The target was a MoaD/ThiS family protein from Thermogladius.

Target sequence: MLEVYIKAYGVLGDYVREGRYTFREGVTVRELVETLVPLEVRRRFSIVVFVNDEPAPESRVVYNGDRVVLLPPSSGG

Starting nanobody, numbered sequentially along the chain: QVQLVESGGGSVQAGGSLRLSCAASGNTSSLYIMGWFRQGPGKEREGVASIYKRGGIMYYTDSVKGRFTISQDNAKNTIYLQMNSLKPEDTAMYFCAGRVRYSPDPLDESDYDYWGRGTQVTVSS

This is the structural model for those sequences.
């Protein structure tokens, strides 16, 4: 089992509590987002993910001790 | 409707282990999260551990991390709580709960829609 710190910003904070989450090895960013964030939210917002302060693709495998940040799209558009 | 039935409670010496089970029946596909809550003597009910049914991501209250493990068997619509290194302060009625709605806090009892009747865990020193 691994433990990962997750923080969601903006509107995503209504769906994902900041804190430490536990799951099995081999979980990708895509699987993490699909588990924590409801489908209707994922349809409305493009979710940007950072792992350890670097942009992360959906295929990125998450490891023990990672810090994952979920960001909504910028309203600056 | 969802029905939740806990089992596996009992009395054990400090340092011992117990495994709780919670079987879900009814419209179980609607459940987003299932979890364990507990209420000790003279205390308010508190969240212990929860599991996101879709991806098996788990969340624990700090006082049980490293000692308790939540798990699920989707084929049986059952979750478990393996409790190791039990302490007298873990003495409580343990409740299984299920949630259909999304909310940020996986251990906020006010967001849980379905509740079992509880199973007693007593840890003696």
């Amino acid at each position: 089992m691994l433990e990962v710190y997750i923080k969601a910003y903006g509107v995503l904070g209504d769906y994902v509590r900041e804190g430490r989450y536990t799951f099995r090895e081999g979980v990708t960013v895509r699987e993490l987002v699909e588990t924590l964030v409801p489908l209707e939210v994922r349809r409305r917002f493009s979710i940007v993910v950072f792992v350890n302060d670097e942009p992360a693709p959906e295929s990125r495998v998450v490891y023990n001790g990672d810090r994952v940040v979920l960001l909504p799209p910028s309203s600056g558009g | 409707q969802v029905q939740l039935v806990e089992s596996g409670g009992g009395s054990v010496q400090a340092g011992g282990s117990l495994r709780l089970s919670c079987a879900a029946s009814g419209n179980t596909s609607s459940l987003y999260i299932m979890g364990w809550f507990r209420q000790g003597p003279g205390k308010e009910r508190e969240g212990v551990a929860s599991i996101y049914k879709r991806g098996g991501i788990m969340y624990y209250t700090d006082s049980v991390k490293g000692r308790f493990t939540i798990s699920q068997d989707n084929a049986k619509n059952t979750i478990y709580l393996q409790m190791n290194s039990l302490k007298p302060e873990d003495t409580a009625m343990y409740f299984c709960a299920g949630r259909v709605r999304y909310s940020p806090d996986p251990l906020d009892e006010s967001d849980y829609d379905y509740w079992g009747r509880g199973t007693q865990v007593t840890v003696s020193s």

All structures and binding effects here were predicted by computation, and none was measured.

## Trial 1

Ile57→Leu + Tyr59→Thr altered the binder's CDR2 loop. Ile57 had nestled against target Tyr21, Phe23, Leu32, Thr35 and Leu36, while Tyr59 hydrogen-bonded to target Arg17 and touched Arg20 and Tyr21. The mutant was predicted to engage the target far less tightly than the starting nanobody, which remained the working design. No reliable binding pose emerged. Rebranching one side chain or shortening the other may have spoiled the fit.

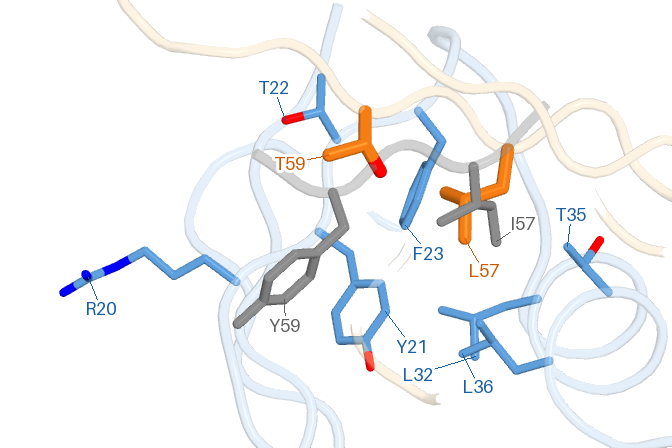
Ile57→Leu + Tyr59→Thr near target Tyr21, Phe23 and Leu36, with old side chains gray, new ones orange and target residues blue. Here and below, any dashes link polar atoms that lie close in one sampled model; the discussion ignores those that don't recur across predictions.

## Trial 2

Tyr32→Leu + Asp105→Phe replaced a CDR1 tyrosine hydrogen-bonded to the target's Leu36 backbone and a CDR3 aspartate salt-bridged to target Arg17. The pair produced much weaker predicted binding. The binder could not be placed confidently, perhaps because neither hydrocarbon side chain could supply the polar interaction it displaced.

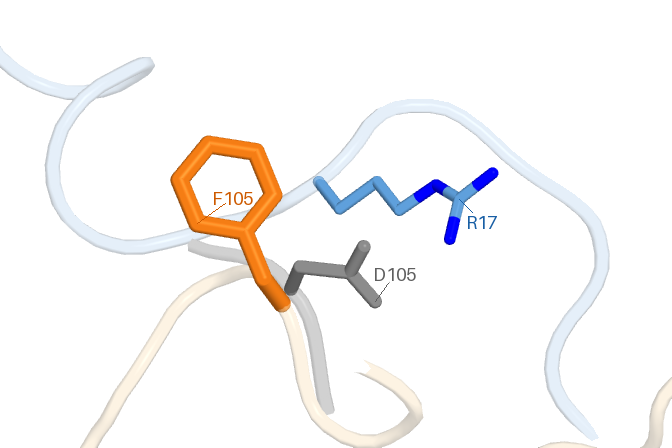
Asp105→Phe beside target Arg17, overlaid on the earlier pose.

## Trial 3

Tyr32→Arg + Pro106→Tyr changed the same tyrosine and a CDR3 proline resting against target Arg17. Incorporating them was predicted to reduce affinity sharply. The new contacts were uncertain, but proline restricts the backbone, so losing it may have loosened the loop.

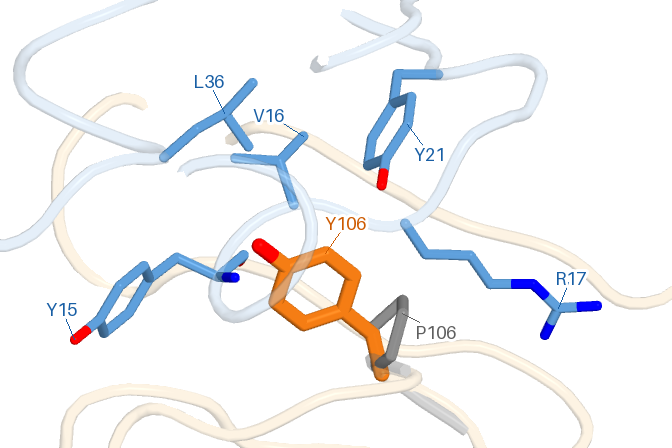
Pro106→Tyr near target Arg17 and Tyr21, overlaid on the earlier pose.

## Trial 4

Met58→Thr + Asp105→Tyr replaced the salt-bridging aspartate and a CDR2 methionine that touched target Met1 and Thr22, bonding backbone to backbone with the latter. This binder was expected to hold the target far less tightly than the working design. Its position was unresolved. Threonine may have lacked methionine's reach, or tyrosine may have crowded target Arg17.

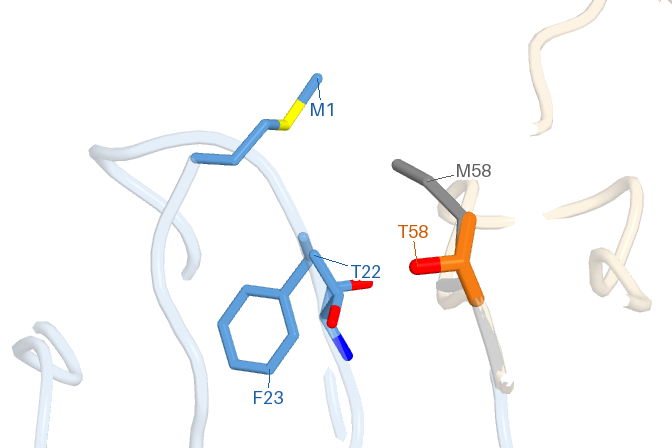
Met58→Thr near target Met1 and Thr22, overlaid on the earlier pose.

## Trial 5

Pro104→Ala + Asp105→Tyr altered adjacent partners of target Arg17. Pro104 had formed a backbone hydrogen bond with it and lain against target Asp14 and Tyr15. The result was much weaker computed binding, with no dependable pose. Both this and the previous trial contained Tyr105, making it a suspect, though neither isolated it.

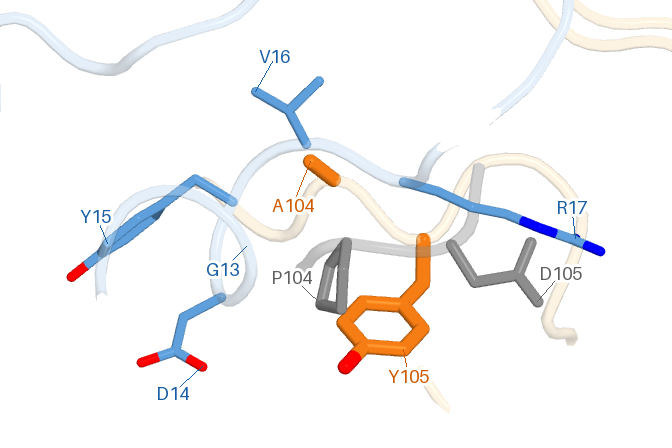
Pro104→Ala + Asp105→Tyr near target Asp14, Tyr15 and Arg17, overlaid on the earlier pose.

## Trial 6

Tyr102→Leu + Asp105→His removed a CDR3 ring lying against target Tyr15 and Pro38, along with the charge facing target Arg17. These mutations reduced predicted affinity. The binding geometry was unclear, although histidine, lacking a negative charge, was plausibly a poorer partner for arginine.

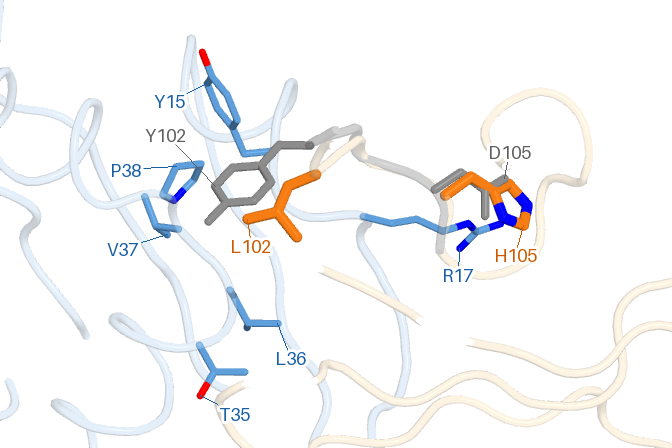
Tyr102→Leu + Asp105→His near target Tyr15, Arg17 and Pro38.

## Trial 7

Tyr52→Phe + Lys53→Thr changed neighbors in CDR2. Tyr52 had touched target Tyr21, Thr35 and Leu36, whereas Lys53 had no consistent partner. The mutant was predicted to engage the target far more tightly and became the working design.

Phe52 kept only target Thr35 and Leu36, Thr53 made no lasting contact, and binder Tyr59 lost target Arg20. These contacts did not explain the gain. Dropping a hydroxyl may have suited a largely nonpolar patch, or threonine may have helped the loop's shape.

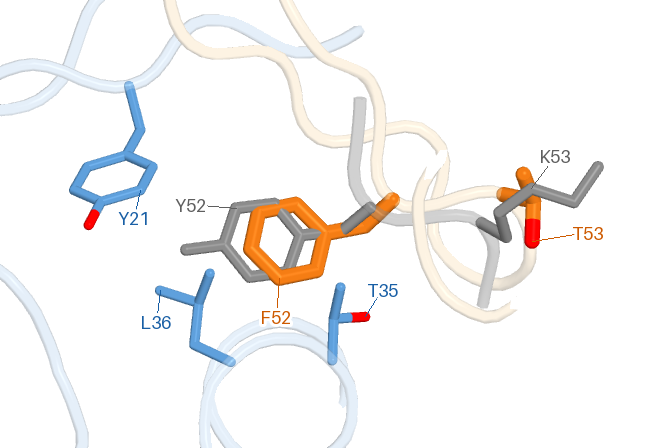
Tyr52→Phe + Lys53→Thr near target Tyr21, Thr35 and Leu36.

## Trial 8

Phe52→Gln + Ile57→Trp replaced residues covering the patch around target Thr35 and Leu36. Together they produced much weaker modelled binding and no trustworthy pose. Glutamine probably suited the nonpolar surface poorly, and tryptophan may have been too large for isoleucine's niche.

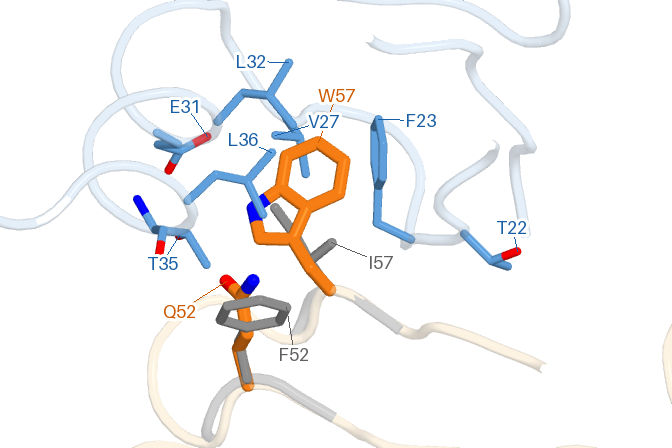
Phe52→Gln + Ile57→Trp near target Phe23, Leu32, Thr35 and Leu36, overlaid on the earlier pose.

## Trial 9

Tyr102→Arg + Ser103→Gly altered CDR3. In the working design, Tyr102 touched target Tyr15, Leu36 and Pro38 and hydrogen-bonded to the backbones of Tyr15 and Leu36, while Ser103 had no stable contact. Incorporating the pair boosted predicted affinity, and both mutations were carried forward.

Arg102 retained only target Pro38, Gly103 grazed target Tyr15, and binder Tyr59 regained target Arg20. Direct contacts thus offered little explanation. Glycine permits backbone angles that other residues resist, which may have let the loop settle more comfortably.

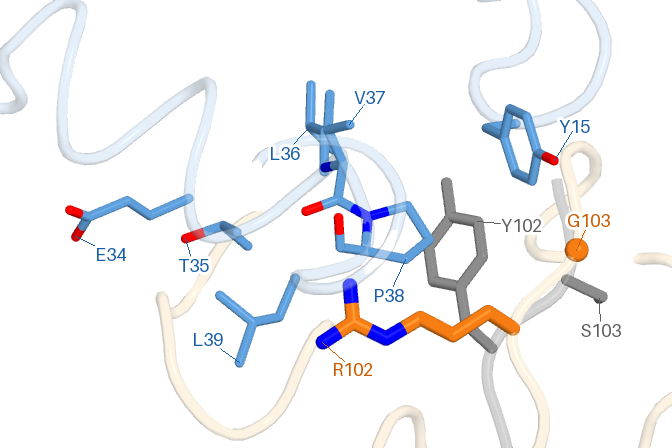
Tyr102→Arg + Ser103→Gly near target Tyr15, Leu36 and Pro38.

## Trial 10

Phe52→Asp + Tyr59→Phe changed the ring on target Thr35 and Leu36 and the tyrosine bonded to target Arg17. This binder was predicted to engage far less tightly than the working design, and its placement was uncertain. Burying a charge against leucine would likely be costly, and Phe59 lacked a hydrogen-bonding side chain.

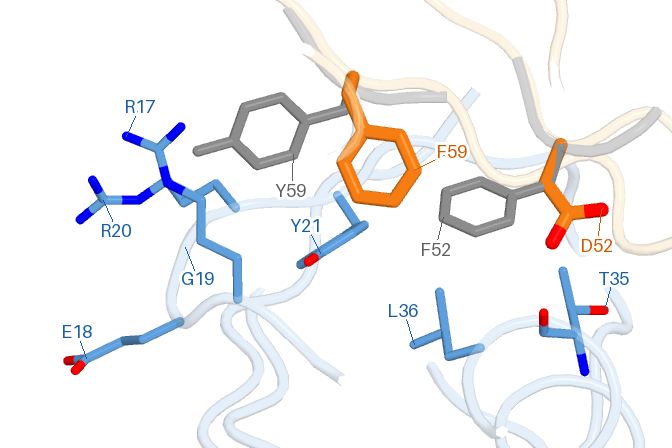
Phe52→Asp + Tyr59→Phe near target Arg17, Tyr21 and Leu36, overlaid on the earlier pose.

## Trial 11

Tyr59→Ser + Pro104→Tyr altered residues hydrogen-bonded to target Arg17, with the proline also lining target Asp14, Tyr15 and Val16. They produced much weaker predicted binding, without a clear pose. Serine was probably too short to replace tyrosine, and a bulky ring at 104 may have disturbed the backbone pairing.

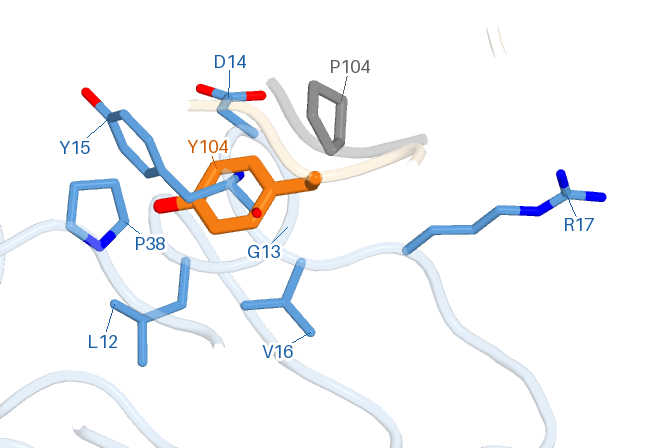
Pro104→Tyr near target Asp14, Tyr15, Val16 and Arg17, overlaid on the earlier pose.

## Trial 12

Tyr32→Leu + Asp105→Glu replaced the tyrosine, now bonded to the target's Thr35 backbone, and lengthened the acid facing target Arg17. The mutations reduced computed affinity greatly. Glu105 kept the salt bridge, but Leu32 had no steady partner and binder Tyr59 lost target Arg20. Either the missing ring or the longer acid could have unsettled the fit.

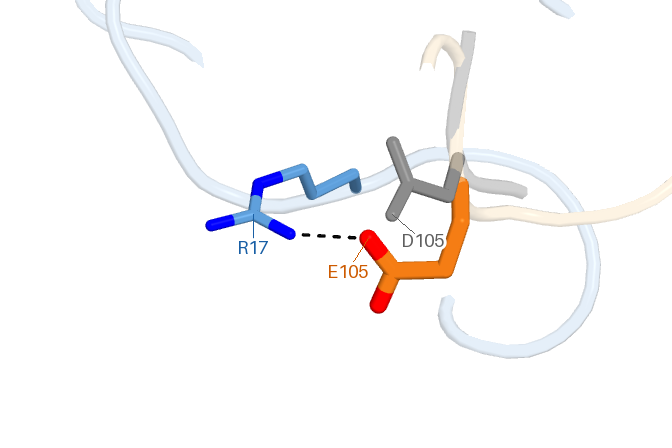
Asp105→Glu beside target Arg17.

## Trial 13

Gly103→Ser + Asp105→Glu restored serine where glycine had brushed target Tyr15 and again extended the partner of target Arg17. The mutant was expected to bind far less tightly than the working design. Both positions kept their contacts, salt bridge included, leaving the loss unexplained. Strain within CDR3 was one possibility.

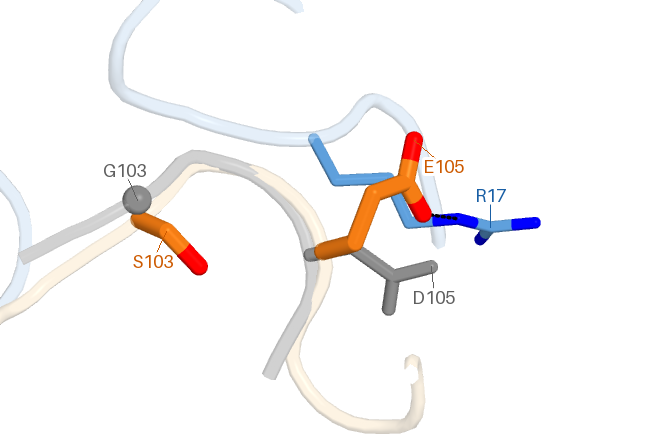
Gly103→Ser + Asp105→Glu with target Arg17.

## Trial 14

Phe52→Leu + Gly55→Gln replaced the ring on target Thr35 and Leu36 and a CDR2 glycine that skimmed the same threonine. Much weaker predicted binding followed, with no convincing pose. Hydrophobicity alone may not have sufficed at 52, or the loop may have needed glycine's flexibility.

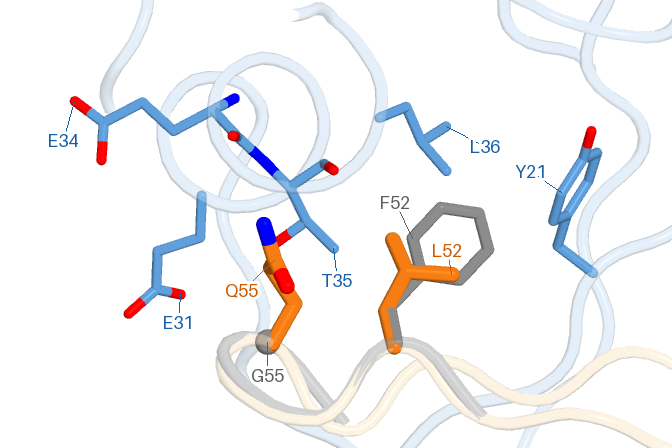
Phe52→Leu + Gly55→Gln near target Glu31, Thr35 and Leu36, overlaid on the earlier pose.

## Trial 15

Gly55→Tyr + Asp105→Glu enlarged the residues beside target Thr35 and Arg17, respectively. Incorporating them cut modelled affinity steeply. Tyr55 touched target Glu31 and hydrogen-bonded to target Glu34, Glu105 kept the salt bridge, and binder Arg102 bonded to the target's Thr35 backbone. However, binder Ile57 lost target Leu36, suggesting that added polar contacts could not offset poorer packing or the longer acid.

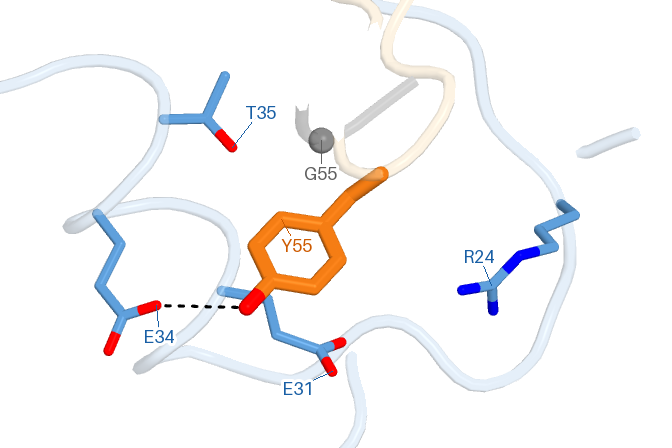
Gly55→Tyr near target Glu31, Glu34 and Thr35.

## Trial 16

Tyr32→Arg + Tyr59→Asn replaced the tyrosines bonded to the target's Thr35 backbone and Arg17. This binder was predicted to engage far less tightly than the working design and could not be positioned reliably. Position 32 may have missed its ring, and asparagine may have fallen short of target Tyr21.

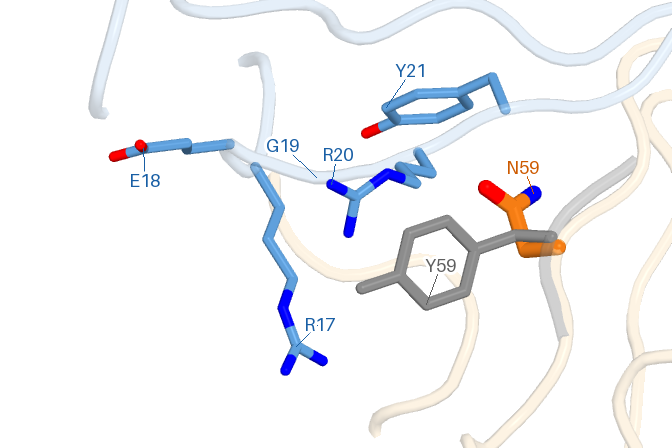
Tyr59→Asn near target Arg17, Arg20 and Tyr21, overlaid on the earlier pose.

## Trial 17

Arg102→Lys + Pro106→His changed the residues lying on target Pro38 and Arg17, respectively. The pair produced much weaker computed binding. Both contacts survived and His106 also reached target Tyr21, but binder Asp105 no longer packed against target Arg17. Histidine may have displaced its neighbor, though lysine could also have contributed.

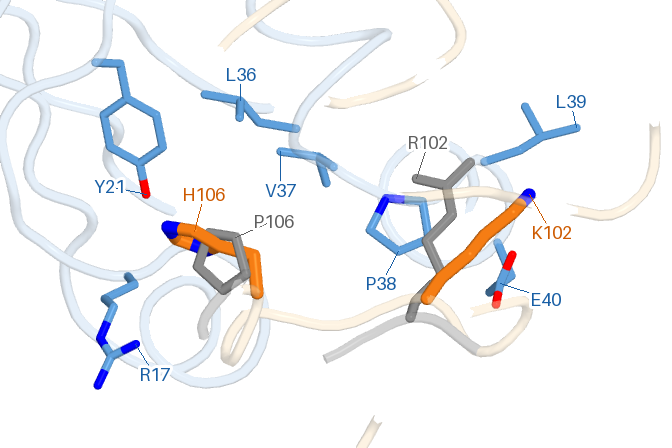
Arg102→Lys + Pro106→His near target Arg17, Tyr21 and Pro38.

## Trial 18

Tyr32→Phe + Tyr59→Arg again replaced the hydrogen-bonding partners of target Thr35 and Arg17. The mutations left predicted affinity about the same and were not kept. Phe32 only grazed target Thr35, and binder Pro106 lost target Arg17. Arg59 lay against target Tyr21, hydrogen-bonding to it and to the target's Arg20 backbone. Its long, polar side chain may have compensated for the lost interactions.

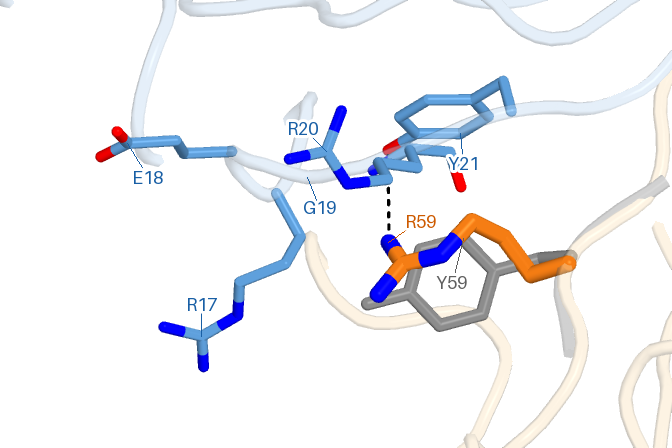
Tyr59→Arg near target Arg17, Arg20 and Tyr21.

## Trial 19

Phe52→Tyr + Asp105→Asn restored the hydroxyl on the ring facing target Thr35 and Leu36 and neutralized the partner of target Arg17. The mutant was predicted to engage about as tightly as the working design, which stayed unchanged. Tyr52 regained target Tyr21, and Asn105 hydrogen-bonded to target Arg17. Size and polarity may therefore have mattered more than charge at 105. The result also cautioned against crediting Phe52 alone for the gain in trial 7.

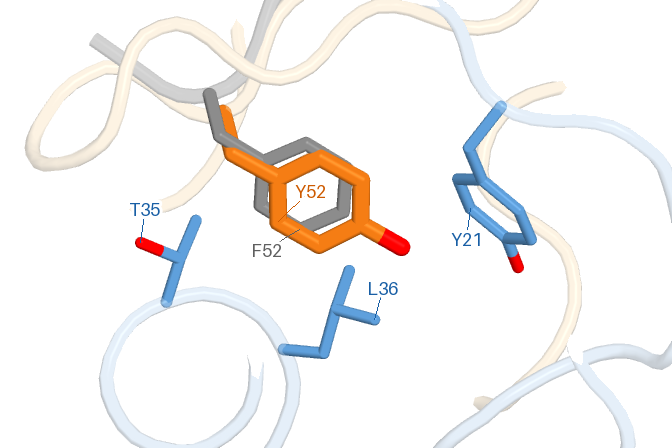
Phe52→Tyr near target Tyr21, Thr35 and Leu36.

## The final design

The best design came from trial 9 and carried Tyr52→Phe + Lys53→Thr + Tyr102→Arg + Ser103→Gly. It was predicted to bind far more tightly than the starting nanobody, with moderate confidence in its modelled interface.

Final sequence: QVQLVESGGGSVQAGGSLRLSCAASGNTSSLYIMGWFRQGPGKEREGVASIFTRGGIMYYTDSVKGRFTISQDNAKNTIYLQMNSLKPEDTAMYFCAGRVRRGPDPLDESDYDYWGRGTQVTVSS

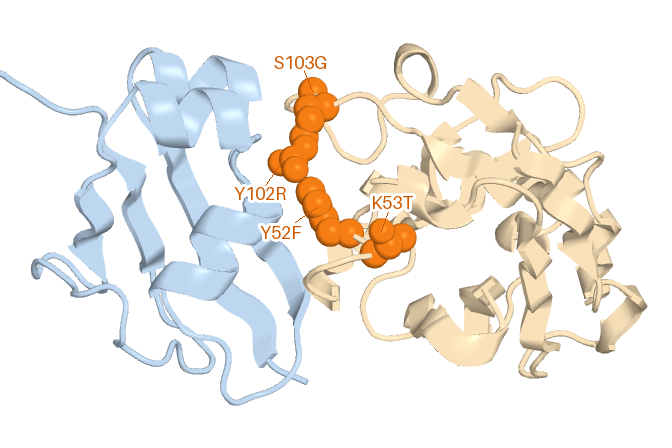
The final complex, with the target pale blue, the binder pale orange and side chains that differ from the start as orange spheres.

Because mutations came in pairs, preferences at single positions remained inferences. On the target patch formed by Tyr21, Phe23, Leu32, Thr35 and Leu36, the predictions favored binder Ile57 and an aromatic ring at 52, with another ring nearby at 32. Alongside, they favored binder Met58 pairing with the target's Thr22 backbone and a long hydrogen-bonding side chain, tyrosine or arginine, at 59.

Around target Arg17, they favored binder prolines at 104 and 106 flanking a short polar residue, aspartate or asparagine. Binder Thr53 was favored together with Phe52, and Arg102 together with Gly103. The predictions argued against nonaromatic residues at binder positions 32 and 52, enlarging Gly55, shortening 59, and placing a ring or even glutamate at 105.